Student: The target is a PadR-family DNA-binding transcriptional regulator from Sulfobacillus, or possibly one domain of it.

Its sequence is: MKKEGLLMPNAMEPGRRYQTGKHLEAFILLFIYQQPMHGGAILKRLQDELPPVWIIDSGGVYRLLRDLENQGAVSSSWITEDQGAPKRFYRITDEGIERLKQWAAELRVRRNSMDLFLTWWEEANKSEE

The starting minibinder, 63 residues long, is: SAEEILEQIQAIAKQMENNPEMKNKYSDAAMQISHEGEEKGLSKETTLKRMLIAAKIYAKKAQ

Where do they meet?

Tutor: The target's site spans helices bearing Tyr62, Arg66 and Asn70, strands bearing Trp78, Lys87, Arg88 and Tyr90, and a loop from Thr80 to Pro86. All structures and outcomes here are computed, and none has been measured.

Student: On binder helix 2, Asn24 rests against target Arg66 and hydrogen-bonds to Asn70. Does swapping asparagine 24 to threonine outperform the starting design?

Tutor: No, it is predicted to underperform badly, with no reliable docking. Threonine may be too short to reach those partners.

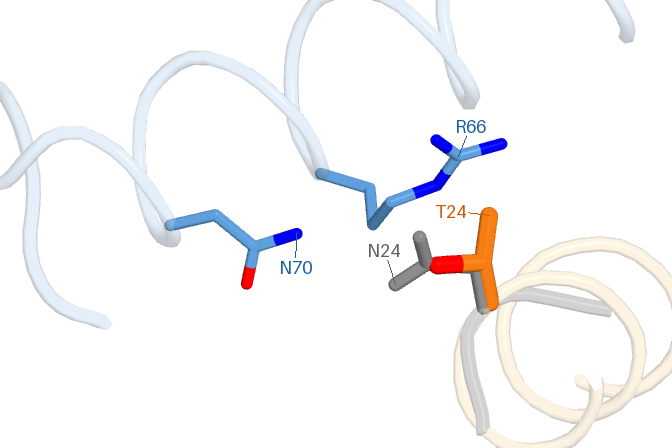
Asparagine 24 (gray) to threonine (orange), overlaid on the earlier pose near target Arg66 and Asn70 (blue). Throughout, dashed lines are the polar contacts of just the one model drawn; the description keeps to bonds found in a majority of the models.

Student: Binder Asp28, on the same helix, forms a salt bridge with target Arg66. Is binding tighter or looser with aspartate 28 to tyrosine?

Tutor: Much looser, by prediction, and the binder's placement becomes uncertain. A bulky, neutral ring cannot replace the charge pairing, which probably matters.

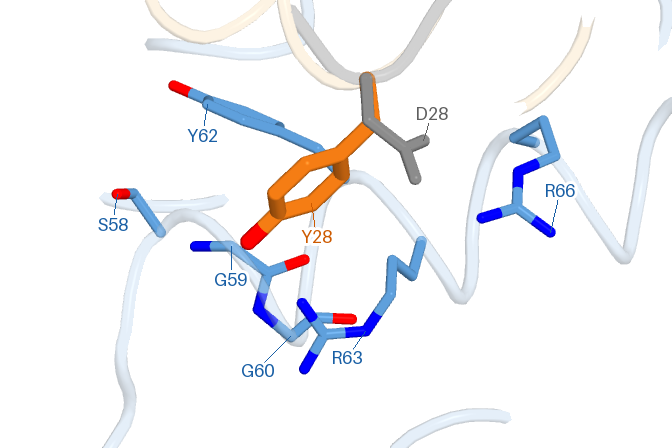
Aspartate 28 to tyrosine, overlaid on the earlier pose near target Tyr62, Arg63 and Arg66.

Student: Met31, on binder helix 2, nestles among target Tyr62, Trp78, Arg88 and Tyr90. What's the likely effect of methionine 31 to isoleucine?

Tutor: A predicted loss in binding, with no dependable complex. Isoleucine is hydrophobic too, but its shorter, branched shape may fit poorly where flexible methionine threads between rings.

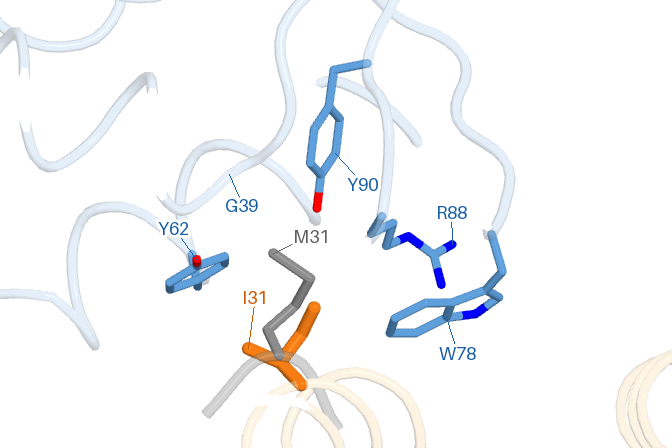
Methionine 31 to isoleucine, among target Tyr62, Trp78, Arg88 and Tyr90.

Student: Lys44, on binder helix 3, touches target Thr80 and Pro86 and hydrogen-bonds to Thr80's backbone. Does lysine 44 to proline, with methionine 31 to glutamate in that aromatic pocket, beat the running best?

Tutor: No, predicted binding is far worse, and docking is unreliable. Burying a charge could hurt, as could proline's constrained backbone, but this design doesn't separate them.

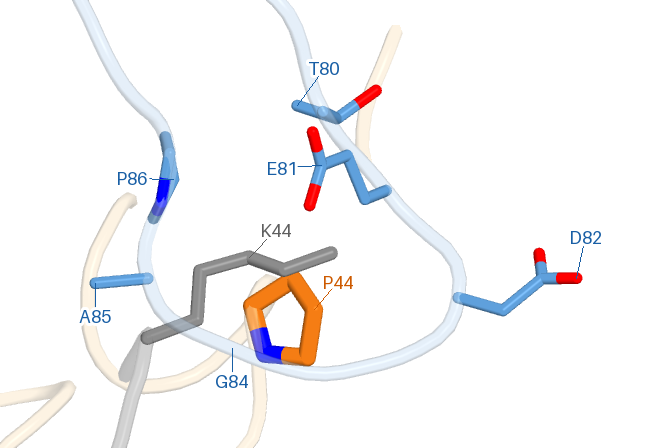
Lysine 44 to proline, beside the target loop including Thr80 and Pro86.

Student: Leu6, on binder helix 1, leans on target Thr80. Does leucine 6 to isoleucine tighten or loosen binding?

Tutor: It is expected to loosen it greatly, leaving no clear arrangement. Branching nearer the backbone may disturb the helix's packing, though that small contact hardly explains so large a loss.

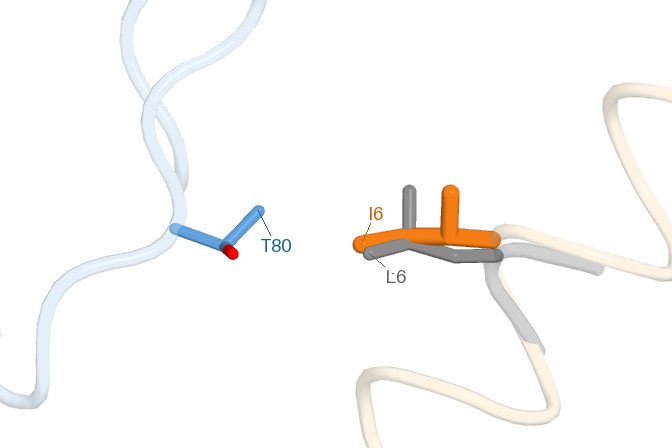
Leucine 6 to isoleucine, overlaid on the earlier pose near target Thr80.

Student: Glu38, on binder helix 2, makes a salt bridge with target Lys87. What should glutamate 38 to serine do?

Tutor: It is expected to improve binding, and this design becomes the running best. Ser38 hydrogen-bonds to Lys87, while binder Met51 loses contact with target Pro86. A small polar partner apparently suffices for this lysine.

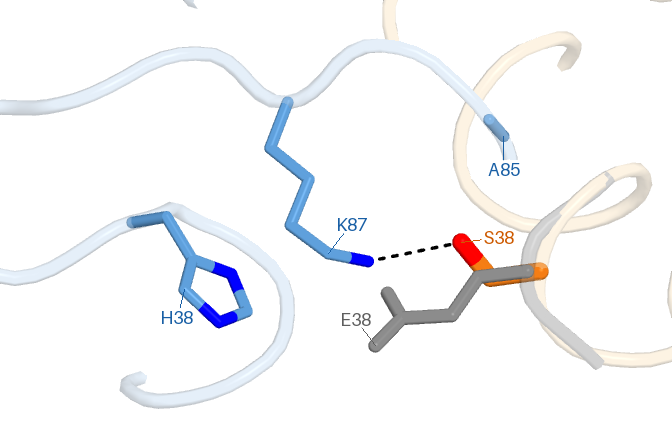
Glutamate 38 to serine, near target His38, Ala85 and Lys87.

Student: Met51, on binder helix 3, still lies against target Trp78. Does methionine 51 to glutamate outperform the running best?

Tutor: No, it falls far behind in the predictions, without a trustworthy fit. A carboxylate probably pays heavily for shedding water beside that ring.

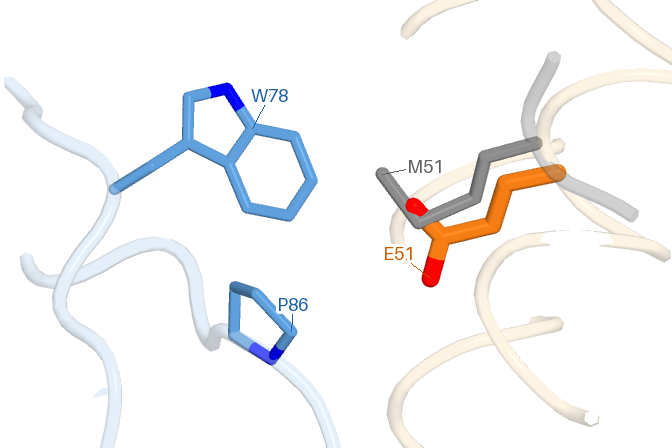
Methionine 51 to glutamate, near target Trp78 and Pro86.

Student: Binder Asp28 now rests against target Arg66 as well as pairing with its charge. Tighter or looser with aspartate 28 to threonine?

Tutor: Far looser, as modelled, with docking unresolved. Threonine is about aspartate's size but neutral and branched, suggesting that compactness alone isn't enough.

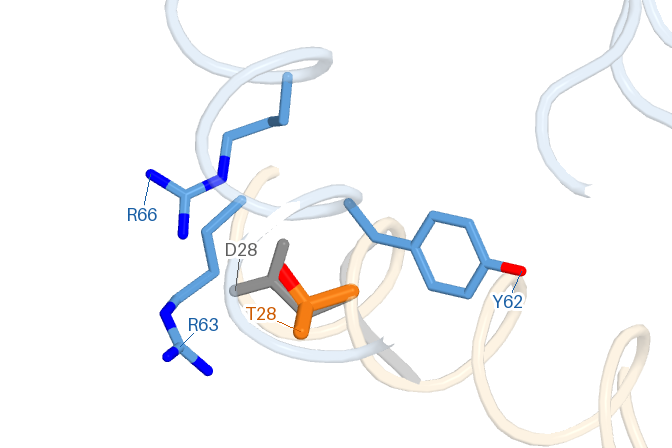
Aspartate 28 to threonine, overlaid on the earlier pose near target Tyr62, Arg63 and Arg66.

Student: Thr47, on binder helix 3, touches target Ala85 and Pro86. What's the likely effect of threonine 47 to isoleucine?

Tutor: No real change is predicted, so threonine stays. Isoleucine keeps both contacts. Binder Leu6 gains contact with target Trp78 as binder Ala30 loses it, and hydrogen bonds to target Ser58 and Lys87 disappear. The shifts may offset one another.

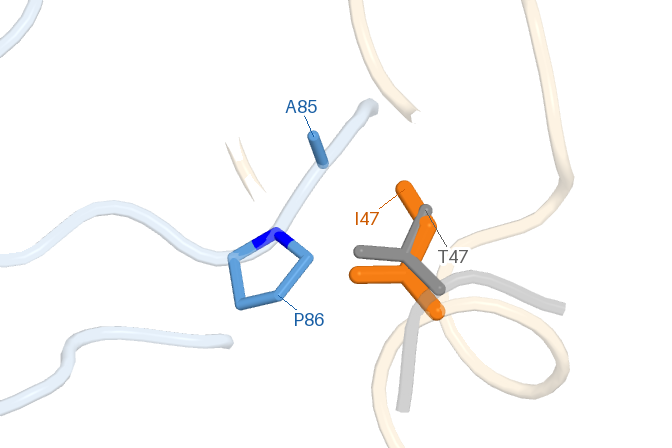
Threonine 47 to isoleucine, against target Ala85 and Pro86.

Student: Back at the binder's salt bridge to target Arg66, does aspartate 28 to glutamate beat the running best?

Tutor: No, it is predicted to do far worse, with no convincing placement. The charge is unchanged, so with tyrosine and threonine also losing, this position seems to need both aspartate's charge and its short reach.

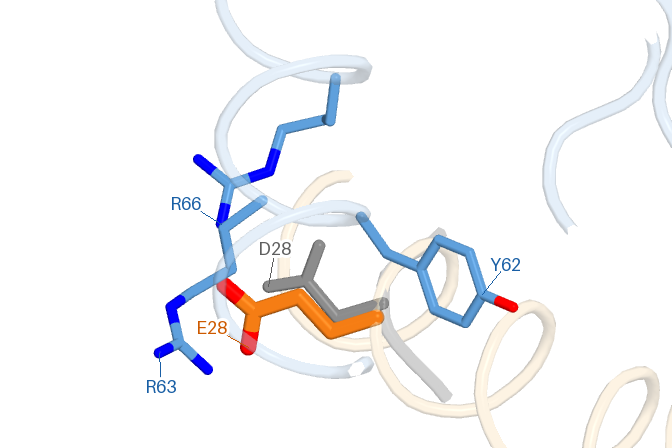
Aspartate 28 to glutamate, overlaid on the earlier pose near target Tyr62, Arg63 and Arg66.

Student: Gln32, on binder helix 2, hydrogen-bonds to target Ser58, and binder Lys44 touches target Thr80. Is binding tighter or looser with glutamine 32 to leucine plus lysine 44 to alanine?

Tutor: Tighter, by prediction, so both join Ser38 in the running best. Leu32 settles against target Tyr62, Ala44 only grazes the target loop, and binder Leu6 gains contact with target Trp78. Hydrophobic cover for the tyrosine or less crowding at the loop could help, but neither swap is tested alone.

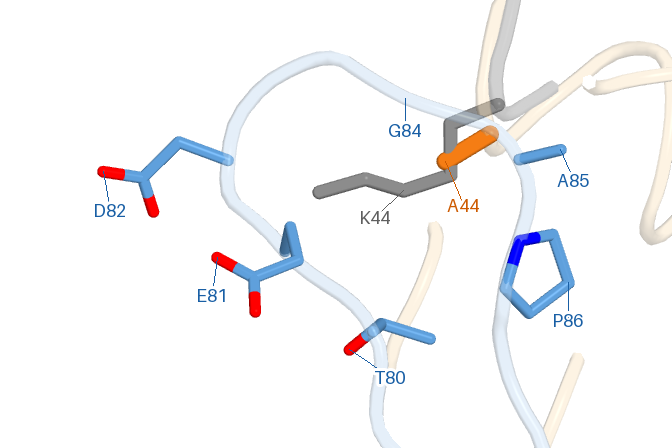
Lysine 44 to alanine, beside target Thr80, Glu81, Gly84, Ala85 and Pro86.

Student: Glu3, on binder helix 1, has no lasting contact with the target. What do you expect from glutamate 3 to lysine?

Tutor: A predicted gain in binding, and the swap is kept. Lys3 has no regular target partner either, so contacts don't explain it. Reversing the charge might alter longer-range electrostatics.

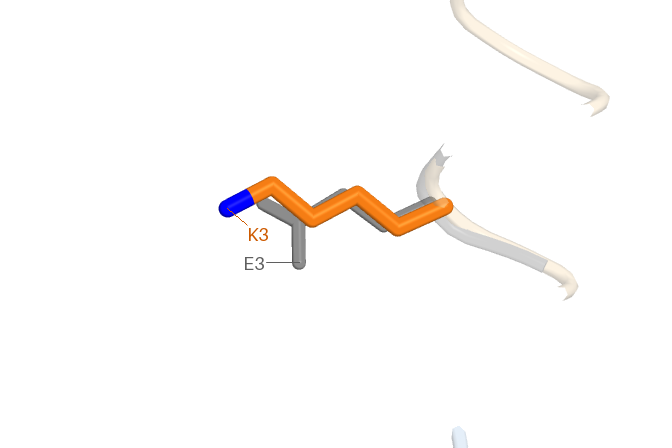
Glutamate 3 to lysine, with no target residue close enough to show.

Student: Ala30, on binder helix 2, touches target Trp78, beside binder Met31 in its aromatic pocket. Does alanine 30 to threonine with methionine 31 to isoleucine outperform the running best?

Tutor: No, it is predicted to underperform badly, with no reliable docking. Ile31 already loses alone in the starting design; threonine may add crowding at Trp78, but its share is unknown.

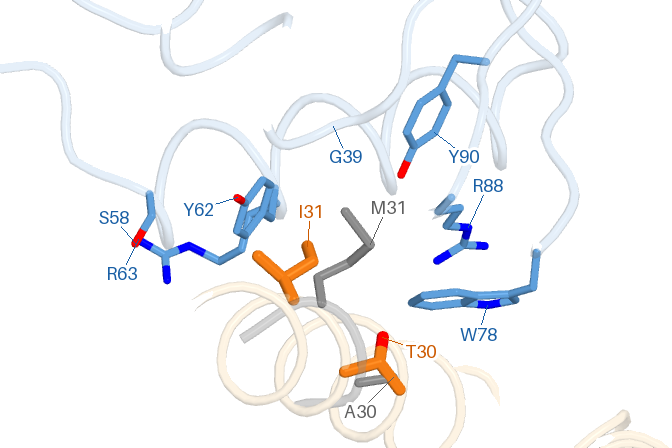
Alanine 30 to threonine and methionine 31 to isoleucine, overlaid on the earlier pose near target Tyr62, Trp78, Arg88 and Tyr90.

Student: Ile9, on binder helix 1, lacks a consistent target contact. Is binding tighter or looser with isoleucine 9 to valine?

Tutor: Tighter, in the predictions, making this design the running best. Val9 has no lasting target partner itself, but binder Leu6 regains contact with target Thr80. The smaller side chain may let helix 1 settle differently.

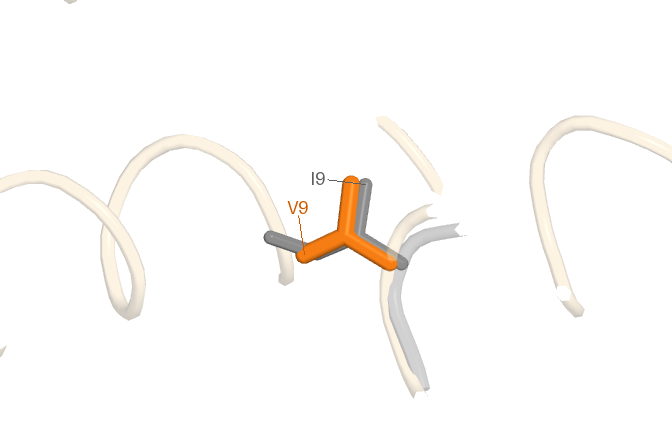
Isoleucine 9 to valine, with no target residue close enough to show.

Student: Binder Thr47 still touches target Ala85 and Pro86. What's the likely effect of threonine 47 to isoleucine in this background?

Tutor: A predicted loss this time. Those contacts persist and binder His35 gains contact with target Ser58, but binder Ala30 leaves target Trp78. Hydrogen bonds from binder Ser38 to target Lys87, and between the backbones of binder Ala44 and target Gly84, also vanish. Extra bulk may shift the interface in both backgrounds, perhaps with more to lose now.

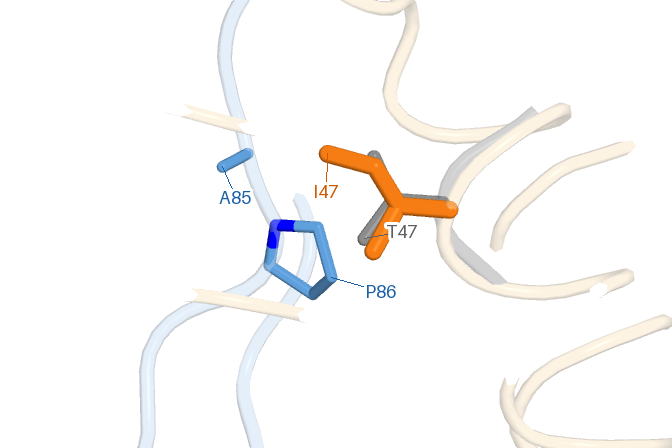
Threonine 47 to isoleucine, beside target Ala85 and Pro86.

Student: Leu42, in a binder loop, brushes target Gly84 and Ala85, while binder Ala44 makes that backbone bond. Does leucine 42 to phenylalanine with alanine 44 to serine beat the running best?

Tutor: No, computed binding is far worse and the placement doubtful. The ring might crowd the loop, or serine might unsettle helix 3; either or both could be responsible.

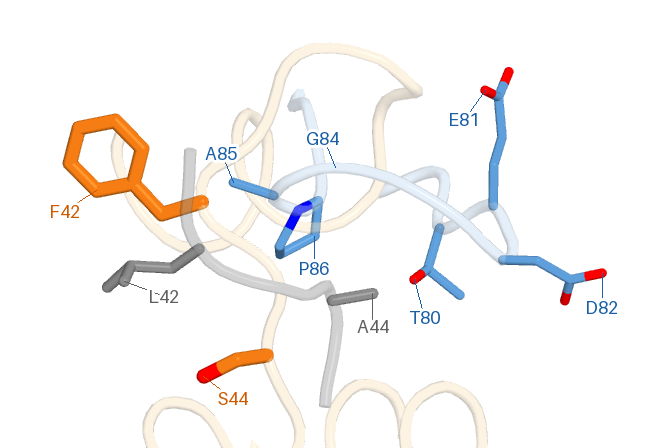
Leucine 42 to phenylalanine and alanine 44 to serine, overlaid on the earlier pose near target Gly84, Ala85 and Pro86.

Student: His35, on binder helix 2, touches and hydrogen-bonds to target Tyr62. Tighter or looser with histidine 35 to tyrosine?

Tutor: Much looser, by prediction. Tyr35 contacts target Leu43 and Tyr62 but lacks the hydrogen bond, which extra packing apparently cannot replace.

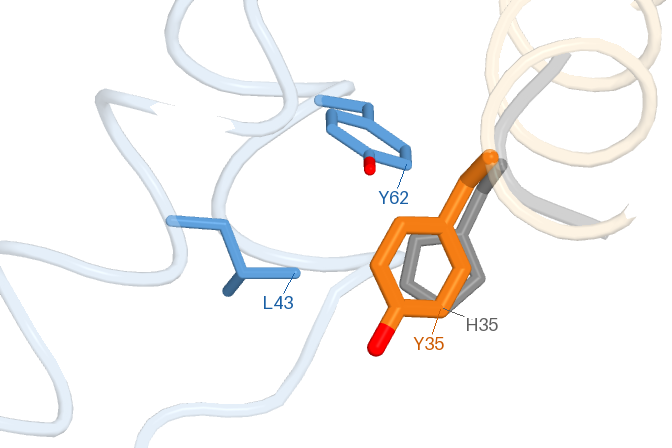
Histidine 35 to tyrosine, near target Leu43 and Tyr62.

Student: Binder Asn24 still meets target Arg66 and Asn70. What's the likely effect of asparagine 24 to glutamate?

Tutor: A large loss in binding is expected. Glu24 keeps both contacts and adds a salt bridge to Arg66, but sits near the target's negative Asp67, and the backbone bond to target Gly84 disappears. Repulsion and that lost bond may outweigh the new pairing.

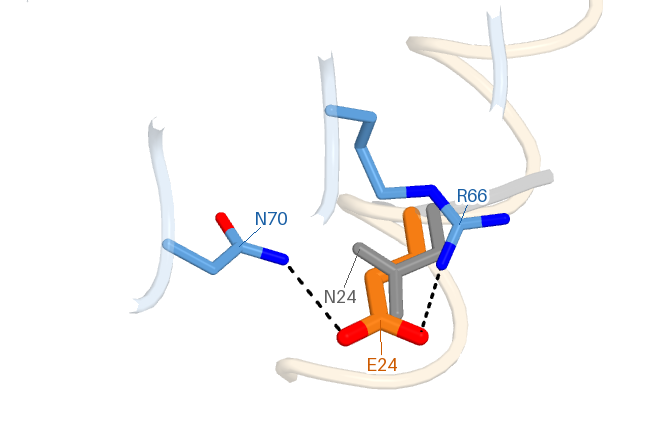
Asparagine 24 to glutamate, near target Arg66 and Asn70.

Student: Which design is best overall?

Tutor: The one carrying Lys3, Val9, Leu32, Ser38 and Ala44. It is predicted to bind far better than the start, with a confidently modelled interface.

Its sequence is: SAKEILEQVQAIAKQMENNPEMKNKYSDAAMLISHEGSEKGLSAETTLKRMLIAAKIYAKKAQ

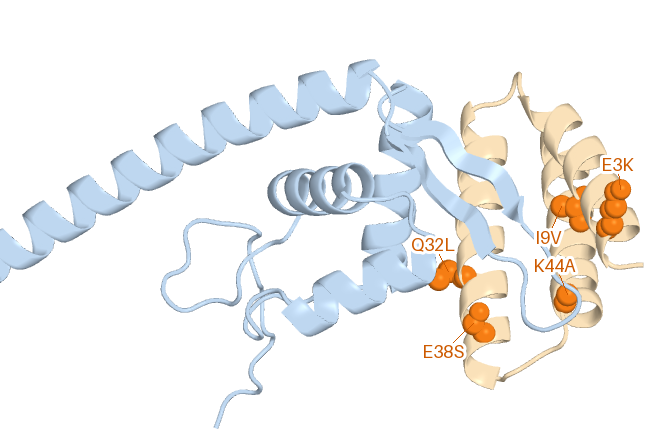
The final complex, with the target pale blue, the binder pale orange and changed side chains as orange spheres.

Student: So what does this target want from a binder?

Tutor: The predictions favor an interface carried by binder helix 2. Flexible Met31 fills the aromatic pocket, Leu32 and hydrogen-bonding His35 meet target Tyr62, and small Ala30 joins hydrophobic Leu6 and Met51 against target Trp78. Around these, they favor short polar binder residues: acidic Asp28 for target Arg66, neutral Asn24 for target Asn70, and Ser38 for target Lys87. Binder Ser27 and Ser34, never swapped, hydrogen-bond to target Arg88 and the Pro86 backbone. On binder helix 3, Ala44, Thr47 and Leu48 hold the target loop.

The predictions disfavor charge against the aromatic patch, an acid near target Asp67, extra bulk at binder positions 28, 35 and 47, and branching near the backbone at 6, 24, 28 and 31. They also reward some swaps away from the interface, as at binder positions 3 and 9.